The binder covered a patch of archaeal ribonuclease P protein component 2 made up of β-strands, their connecting loops, a neighbouring helix and the loop that follows it. The binder was a 126-residue nanobody, numbered here sequentially along the chain and not by an antibody scheme. All structures and changes in binding were computed, and none was measured.

Target sequence: MSSLPTLRDKKRYIAFEITSEQTITRQEIGEETMNSICSLFGDTGASEINFGLMSYDGRYGIIRCARDRTTETRAALACMNKIHGSRVSIQVLGISGTIKGAIEKFIQQPLNKEP

Starting nanobody: QVQLQESGGGLVQPGGSLRLSCAASGFTFDALLMYWVRQAPEKGLEWVSTIILIVGTIYYKDSVKGRFTVSRDNAKNTLYLQMNSLKPEDAAQYYCAKPAPAGGRGYRVGGRDIYRGQGTQVTVSS

Modelled complex:
């Protein structure tokens, strides 16, 4: 077993849900999020945010950002109200230090329950 | 467009085993979640298992823990359900599923909209 020299994870994972008139593709959501980030914060801000789309299924997604840039990343998501002419609404469901945590806490809860 | 095709169902005796397959197309295995769900005659859809694809974590309904195992083959875009020690109460139409966009076009399990395939029948009889 090895321990990383730094266990300081400089990343956060934002769980989100998209509601839209049309199905929004992974490429579209990724591109439009980066466009929003660059529009609000410029190239330097985008580099500091370190955005990545980790997973996306057409309704739910997981975005990576730098640990101290969650507010900026949420702002970029909040500014996205139309993608390729389709109205969209993006709701942040929660933020976690791990992808597993983000999904378990904010996306996967109801289906694990038995009747 | 998403397509899910289940196969591998059949008739087994109590205590028997079956392996179900779910071939997926119209997306890559970069989706967050996939599910196995089932429906017995005259009953609603029942959740069986969840896999969190990006991290590989798998959850099971309590009544199938230790008997059912989910696995996947990312190269073939295929999800599997190995069912051992089958009981009569496991008899159902089995579906693989993924989260669906809101809008009422899918089916519902646990208050969430899902896409599912056509299903594959599992029959357990003595």
């Amino acid at each position: 077993m090895s321990s990383l020299p730094t266990l300081r994870d400089k990343k956060r994972y934002i769980a989100f849900e998209i509601t839209s008139e049309q199905t929004i593709t992974r490429q579209e959501i990724g591109e439009e999020t980066m466009n929003s980030i660059c529009s609000l914060f410029g190239d330097t801000g985008a580099s500091e945010i370190n955005f990545g789309l980790m997973s996306y299924d057409g309704r739910y997604g997981i975005i990576r950002c730098a640990r101290d840039r969650t507010t900026e990343t949420r702002a970029a998501l909040a500014c996205m109200n139309k993608i390729h002419g389709s109205r969209v609404s993006i709701q942040v469901l929660g933020i976690s230090g791990t992808i597993k945590g983000a999904i378990e806490k904010f996306i996967q809860q109801p289906l694990n329950k038995e009747p | 467009q998403v397509q899910l095709q289940e196969s591998g169902g059949g008739l087994v005796q109590p205590g028997g085993s079956l392996r179900l397959s779910c071939a997926a197309s119209g997306f890559t295995f970069d989706a967050l979640l996939m599910y196995w769900v089932r429906q017995a005659p005259e009953k609603g859809l029942e959740w069986v298992s969840t896999i969190i694809l990006i991290v590989g974590t798998i959850y099971y309904k309590d009544s199938v823990k230790g008997r059912f195992t989910v696995s996947r083959d990312n190269a073939k875009n295929t999800l599997y359900l190995q069912m051992n020690s089958l009981k009569p109460e496991d008899a159902a139409q089995y579906y693989c599923a993924k989260p669906a966009p809101a809008g009422g076009r899918g089916y519902r399990v646990g208050g969430r909209d899902i896409y599912r395939g056509q299903g594959t029948q599992v029959t357990v009889s003595s």

In the starting model, the nanobody's CDR1 lay against the target's S55–I62 segment, CDR2 met the helix around I99–E104, and CDR3 reached both the D57–Y60 turn and L111. Each variant was made from the current lead, the best design up to that point, and compared with it.

Computationally, the binder carrying A31V in CDR1 bound less favorably than the starting design. A31 had only grazed target S55, Y56 and D57, and with valine the complex could not be placed reliably. There may have been too little room for a branched side chain, so alanine stayed.

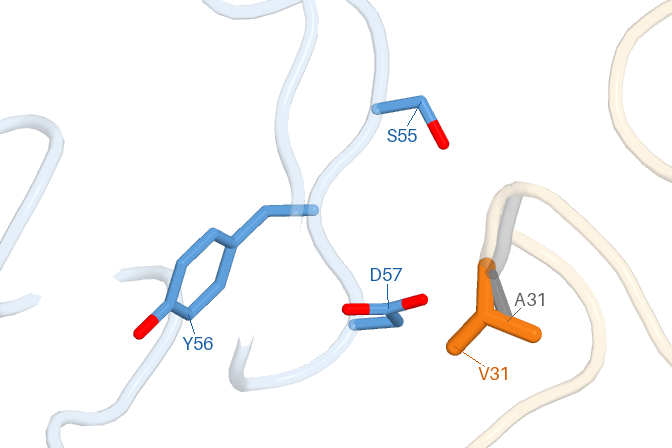
A31V beside target S55, Y56 and D57, with the old side chain in gray, the new one in orange and target residues in blue. These views use one predicted model apiece and draw its polar contacts as dashes; the text goes by what most predictions agree on, which may be fewer bonds.

There was reason to expect that V55F in CDR2 made binding neither stronger nor weaker. V55 had rested on target I99. Phenylalanine kept that contact and reached K100, but the binder's neighbouring I54 lost its own contact with I99. The larger ring seemed to trade one contact for another, and it was not kept.

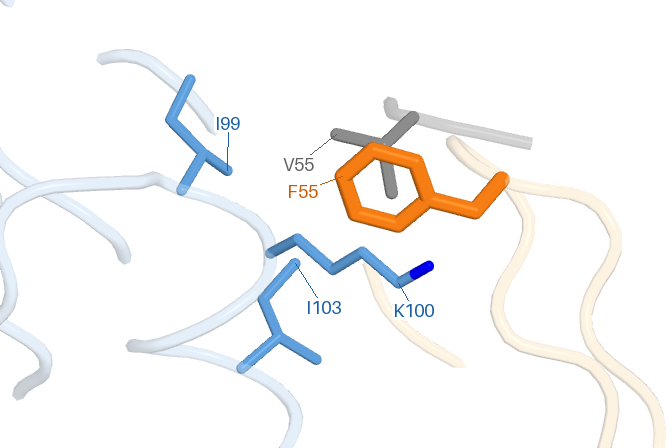
V55F with target I99, K100 and I103.

When V109Y was put into CDR3, predicted affinity held about level. Valine and tyrosine both lay against target L111, so the ring found no new partner, and the hydrogen bond from binder T50 to target Q108 disappeared. The starting design remained the current lead.

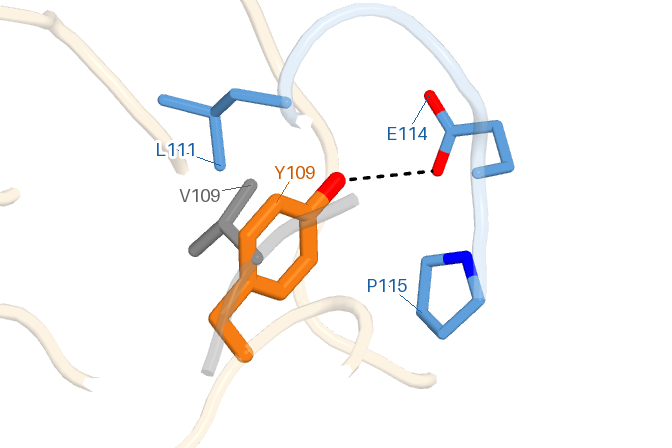
V109Y with target L111, E114 and P115.

In the model, the binder carrying I54K in CDR2 bound comparably to the current lead. Isoleucine had made nonpolar contacts with target M54 and I99, whereas lysine donated a hydrogen bond to the M54 backbone. The polar contact may have roughly repaid the lost packing. I54 was retained.

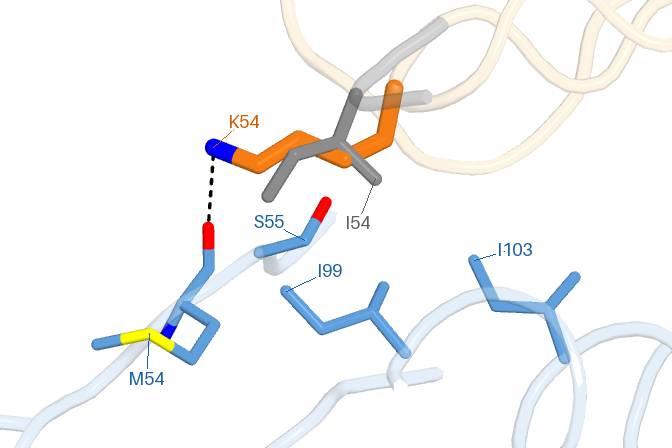
I54K with target M54, S55, I99 and I103.

T57D, also in CDR2, was expected to weaken binding. T57 had sat at the fringe of the interface, just brushing target K100 and E104, and the variant gave no dependable binding geometry. Repulsion from E104 may have outweighed any attraction between the new carboxylate and K100. The mutation was dropped.

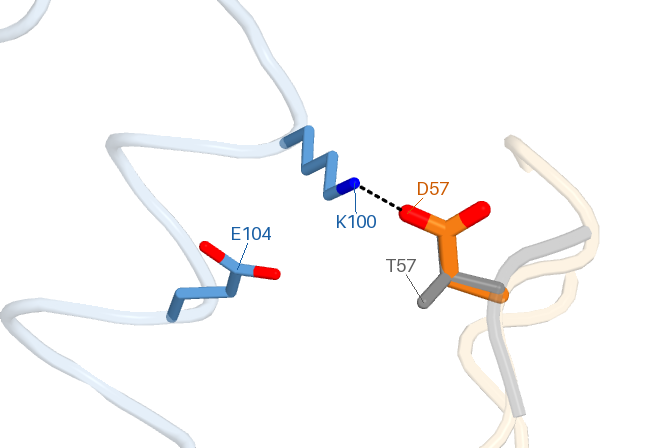
T57D with target K100 and E104.

With L33D in CDR1, computed affinity fell. Leucine had leaned on target Q108, just past the helix, and with aspartate the model did not settle on a bound arrangement. A shorter, charged side chain would plausibly give up that packing and be costly to shield from water. L33 stayed.

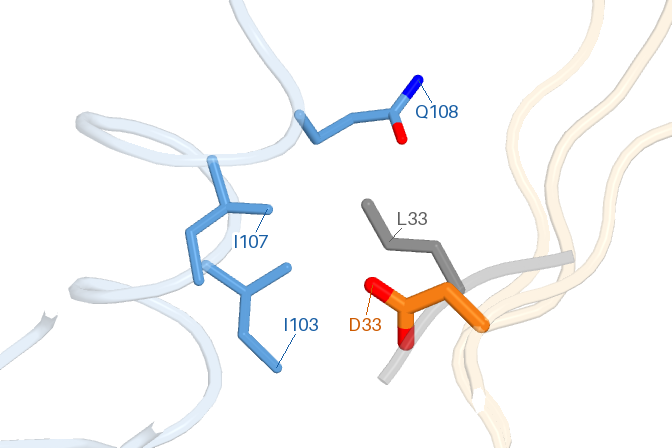
L33D with target I103, I107 and Q108.

The binder carrying L32D, one position earlier, was predicted to bind less favorably than the current lead. L32 had nestled among target S55, D57, Y60, G61, I62 and I103, with a backbone hydrogen bond to S55. The variant yielded no trustworthy complex. Aspartate presumably put a charge into a partly nonpolar pocket, close to the like charge of D57, and it was not carried forward.

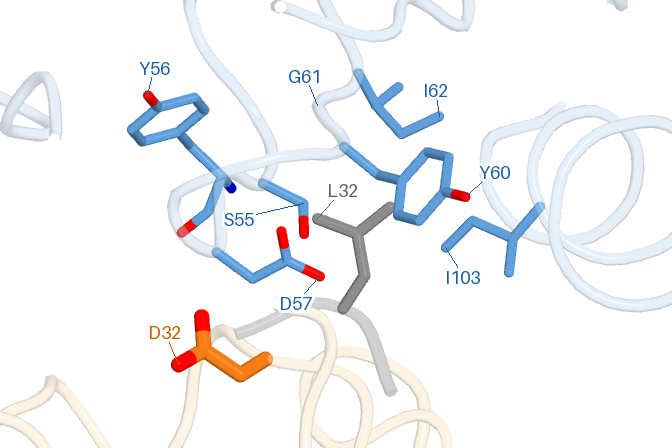
L32D among target S55, D57, Y60, G61, I62 and I103.

There was reason to expect that G110T in CDR3 made binding stronger. Glycine had scarcely reached target P110 and L111, while threonine packed against L111 and N112. Elsewhere in CDR3, P101 gained contact with target G58, and A102 with target I18 and T19, although binder T50 lost both its hydrogen bond and its packing with Q108. Threonine adds surface and restricts the backbone more than glycine does, which may have helped settle the loop onto the target. This variant became the current lead.

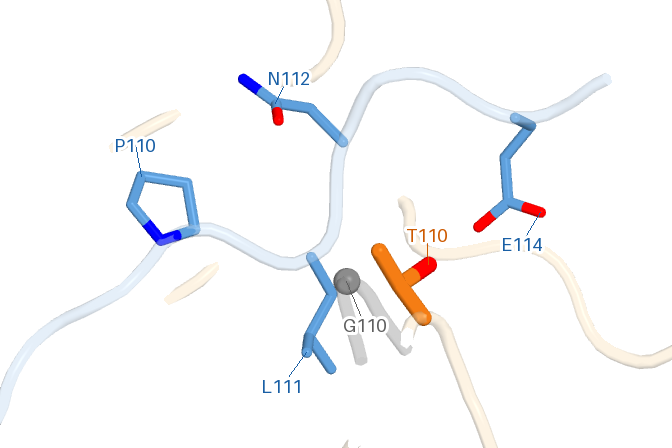
G110T with target P110, L111, N112 and E114.

When L32I was added in CDR1, modelled affinity rose. Isoleucine kept leucine's contacts with target S55, Y60, G61, I103 and I107 and gave up those with D57 and I62. Binder L33 gained contact with target I107 and binder T50 returned to Q108, while binder R112 lost contact with Q109. The branch nearer the backbone may have seated the surrounding residues better while keeping the pocket's occupant nonpolar. The current lead now carried L32I and G110T.

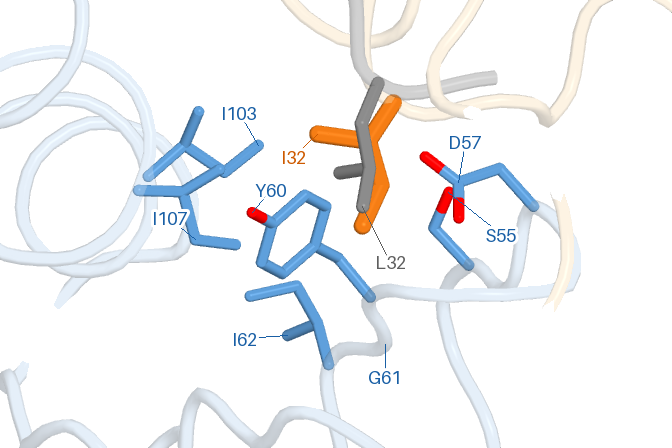
L32I among target S55, D57, Y60, G61, I62, I103 and I107.

Computationally, the binder carrying A31D bound far less favorably than the current lead. Where alanine had only skimmed target S55 and D57, aspartate pressed against D57. Binder L33 lost its contact with target I107, and in CDR3, P101 and A102 lost theirs with G58 and I18, respectively. Repulsion between the two carboxylates probably compounded the crowding suggested by valine at this position. A31 was kept.

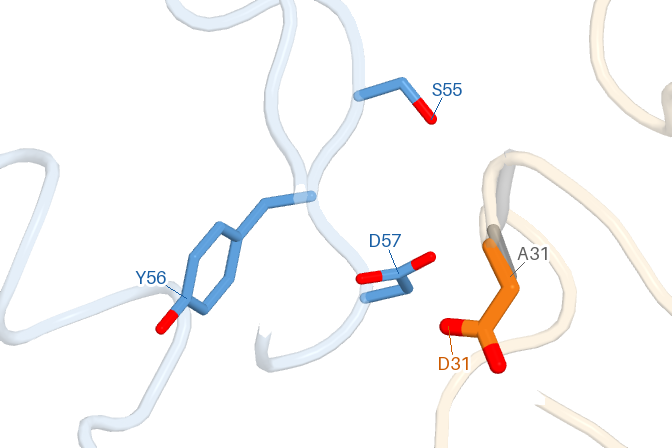
A31D with target S55, Y56 and D57.

Y35M in CDR1 was expected to make binding weaker. The tyrosine ring had lain against target L111, but methionine made no lasting contact with the target. Binder L33 shifted from I107 to L111, and binder R112 lost its hydrogen bond to the I107 backbone. A new hydrogen bond from framework W47 to target N112 apparently did not compensate. The rigid ring may have helped position its neighbours, and it stayed in the lead.

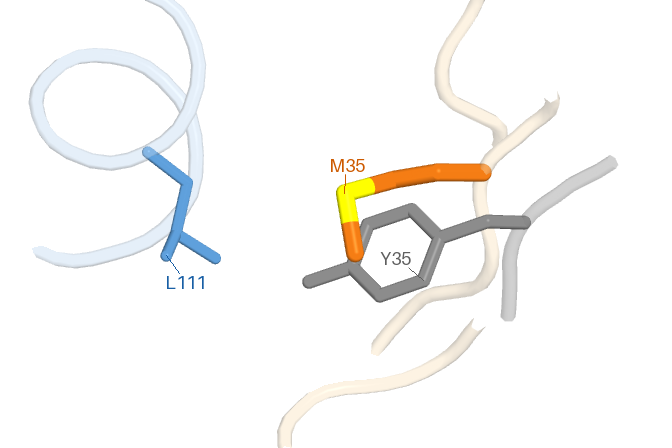
Y35M with target L111.

When I32T was put into the binder, predicted affinity fell sharply. Isoleucine had fitted among target S55, Y60, G61, I103 and I107, and with threonine no reliable complex emerged. Threonine shares isoleucine's β-branch but is smaller and polar, which suggested that branching alone was not enough for this pocket. The lead was unchanged.

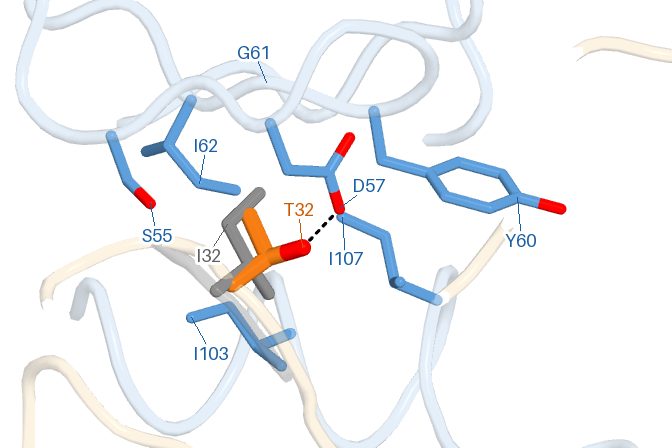
I32T among target S55, Y60, G61, I103 and I107.

In the model, the binder carrying I32R bound much less favorably than the current lead. Its placement was too uncertain to show what replaced isoleucine's contacts. Arginine is long and charged, and it was probably hard to accommodate between target Y60, I103 and I107, even with the acidic D57 nearby. It was set aside.

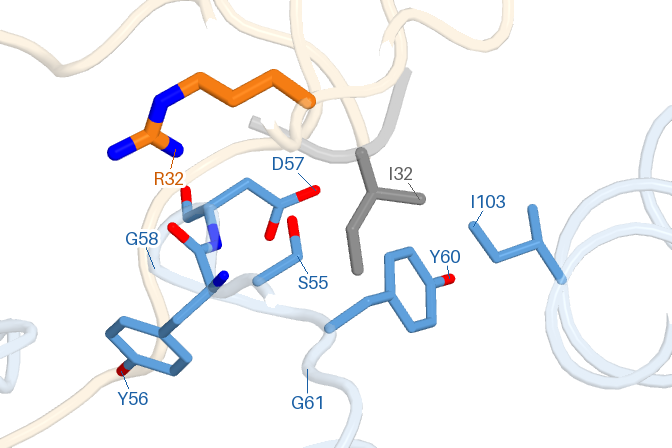
I32R, laid onto the earlier design's pose, with target S55, D57, G58, Y60 and I103.

There was reason to expect that I32W made binding much weaker. The packing of isoleucine between the target's strands and helix gave way to an ill-defined complex. Tryptophan is largely nonpolar, so its bulk and flat shape were the likelier problems. Isoleucine remained.

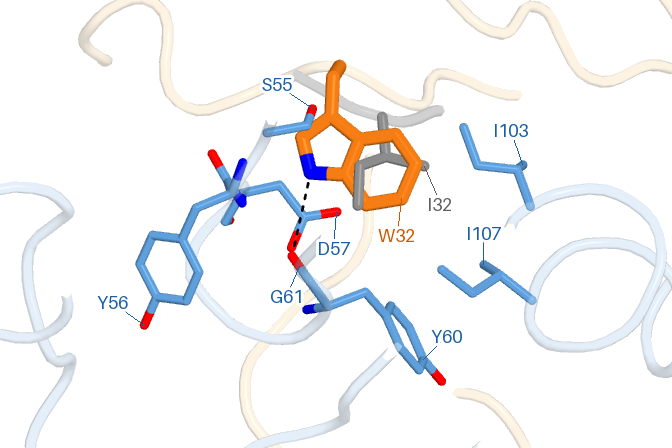
I32W among target S55, Y56, Y60, G61, I103 and I107.

When G104V was put into CDR3, computed affinity rose. Glycine and valine alike made only glancing contact with target T23, and the one gain elsewhere was renewed packing of binder T110 against target L111. The contacts at position 104 did not explain the improvement, though replacing a flexible glycine may have steadied the loop. The mutation was kept.

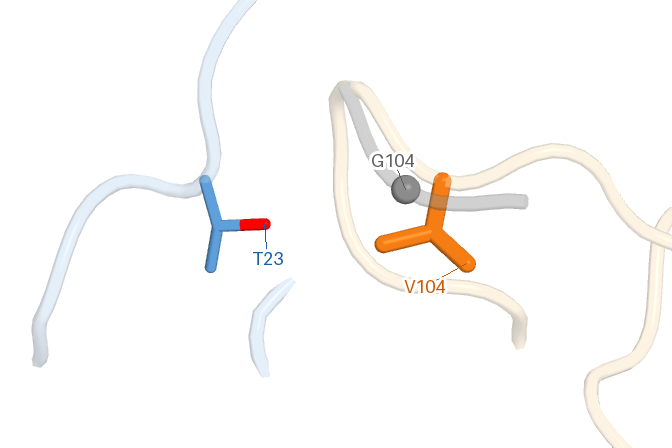
G104V with target T23.

The best design overall carried L32I, G104V and G110T. It was predicted to bind far better than the starting nanobody, and its interface was modelled with confidence.

Final nanobody: QVQLQESGGGLVQPGGSLRLSCAASGFTFDAILMYWVRQAPEKGLEWVSTIILIVGTIYYKDSVKGRFTVSRDNAKNTLYLQMNSLKPEDAAQYYCAKPAPAGVRGYRVTGRDIYRGQGTQVTVSS

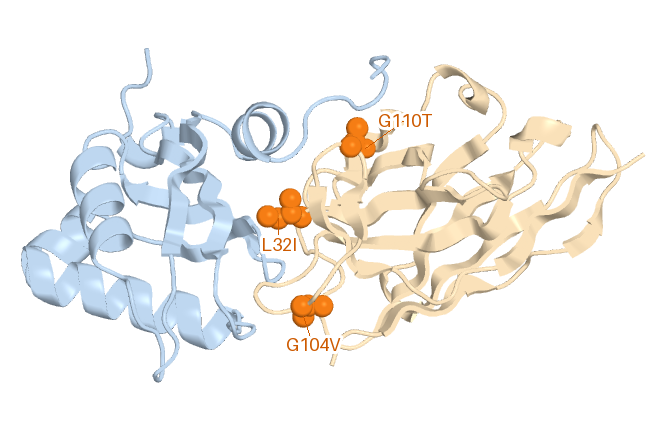
The whole final complex, with the target in pale blue, the binder in pale orange and the side chains changed by L32I, G104V and G110T as orange spheres.

Taken together, the predictions favored a medium-sized aliphatic side chain at binder position 32, in the pocket lined by target S55, Y60, G61, I103 and I107. Isoleucine did better than leucine, and polar, charged or bulky replacements all lost ground. Around it, the model preferred a small alanine at 31, leucine at 33 against target I107 and Q108, and tyrosine over methionine at 35, although Y35 was not among the final design's direct contacts.

In CDR3, the predictions favored β-branched residues over glycine at 104 and 110, with T110 joining framework W47 against target L111. Binder K98–G103 spread across the target's D57–Y60 turn and I18–T23 segment, using packing and backbone hydrogen bonds, while binder R112 bonded to the I107 backbone. Those residues were never varied, so their individual contributions remained unknown. CDR2 covered the target helix through I52, I54 and V55, with a hydrogen bond from Y59 to target E104, and it tolerated lysine at 54 or phenylalanine at 55 without benefit.

The predictions argued most consistently against new aspartates, whether near the target's acidic D57 and E104 or in place of the nonpolar side chains at binder positions 32 and 33. Larger aromatic rings were also unrewarding, bringing no predicted gain at 55 or 109 and a large loss at 32.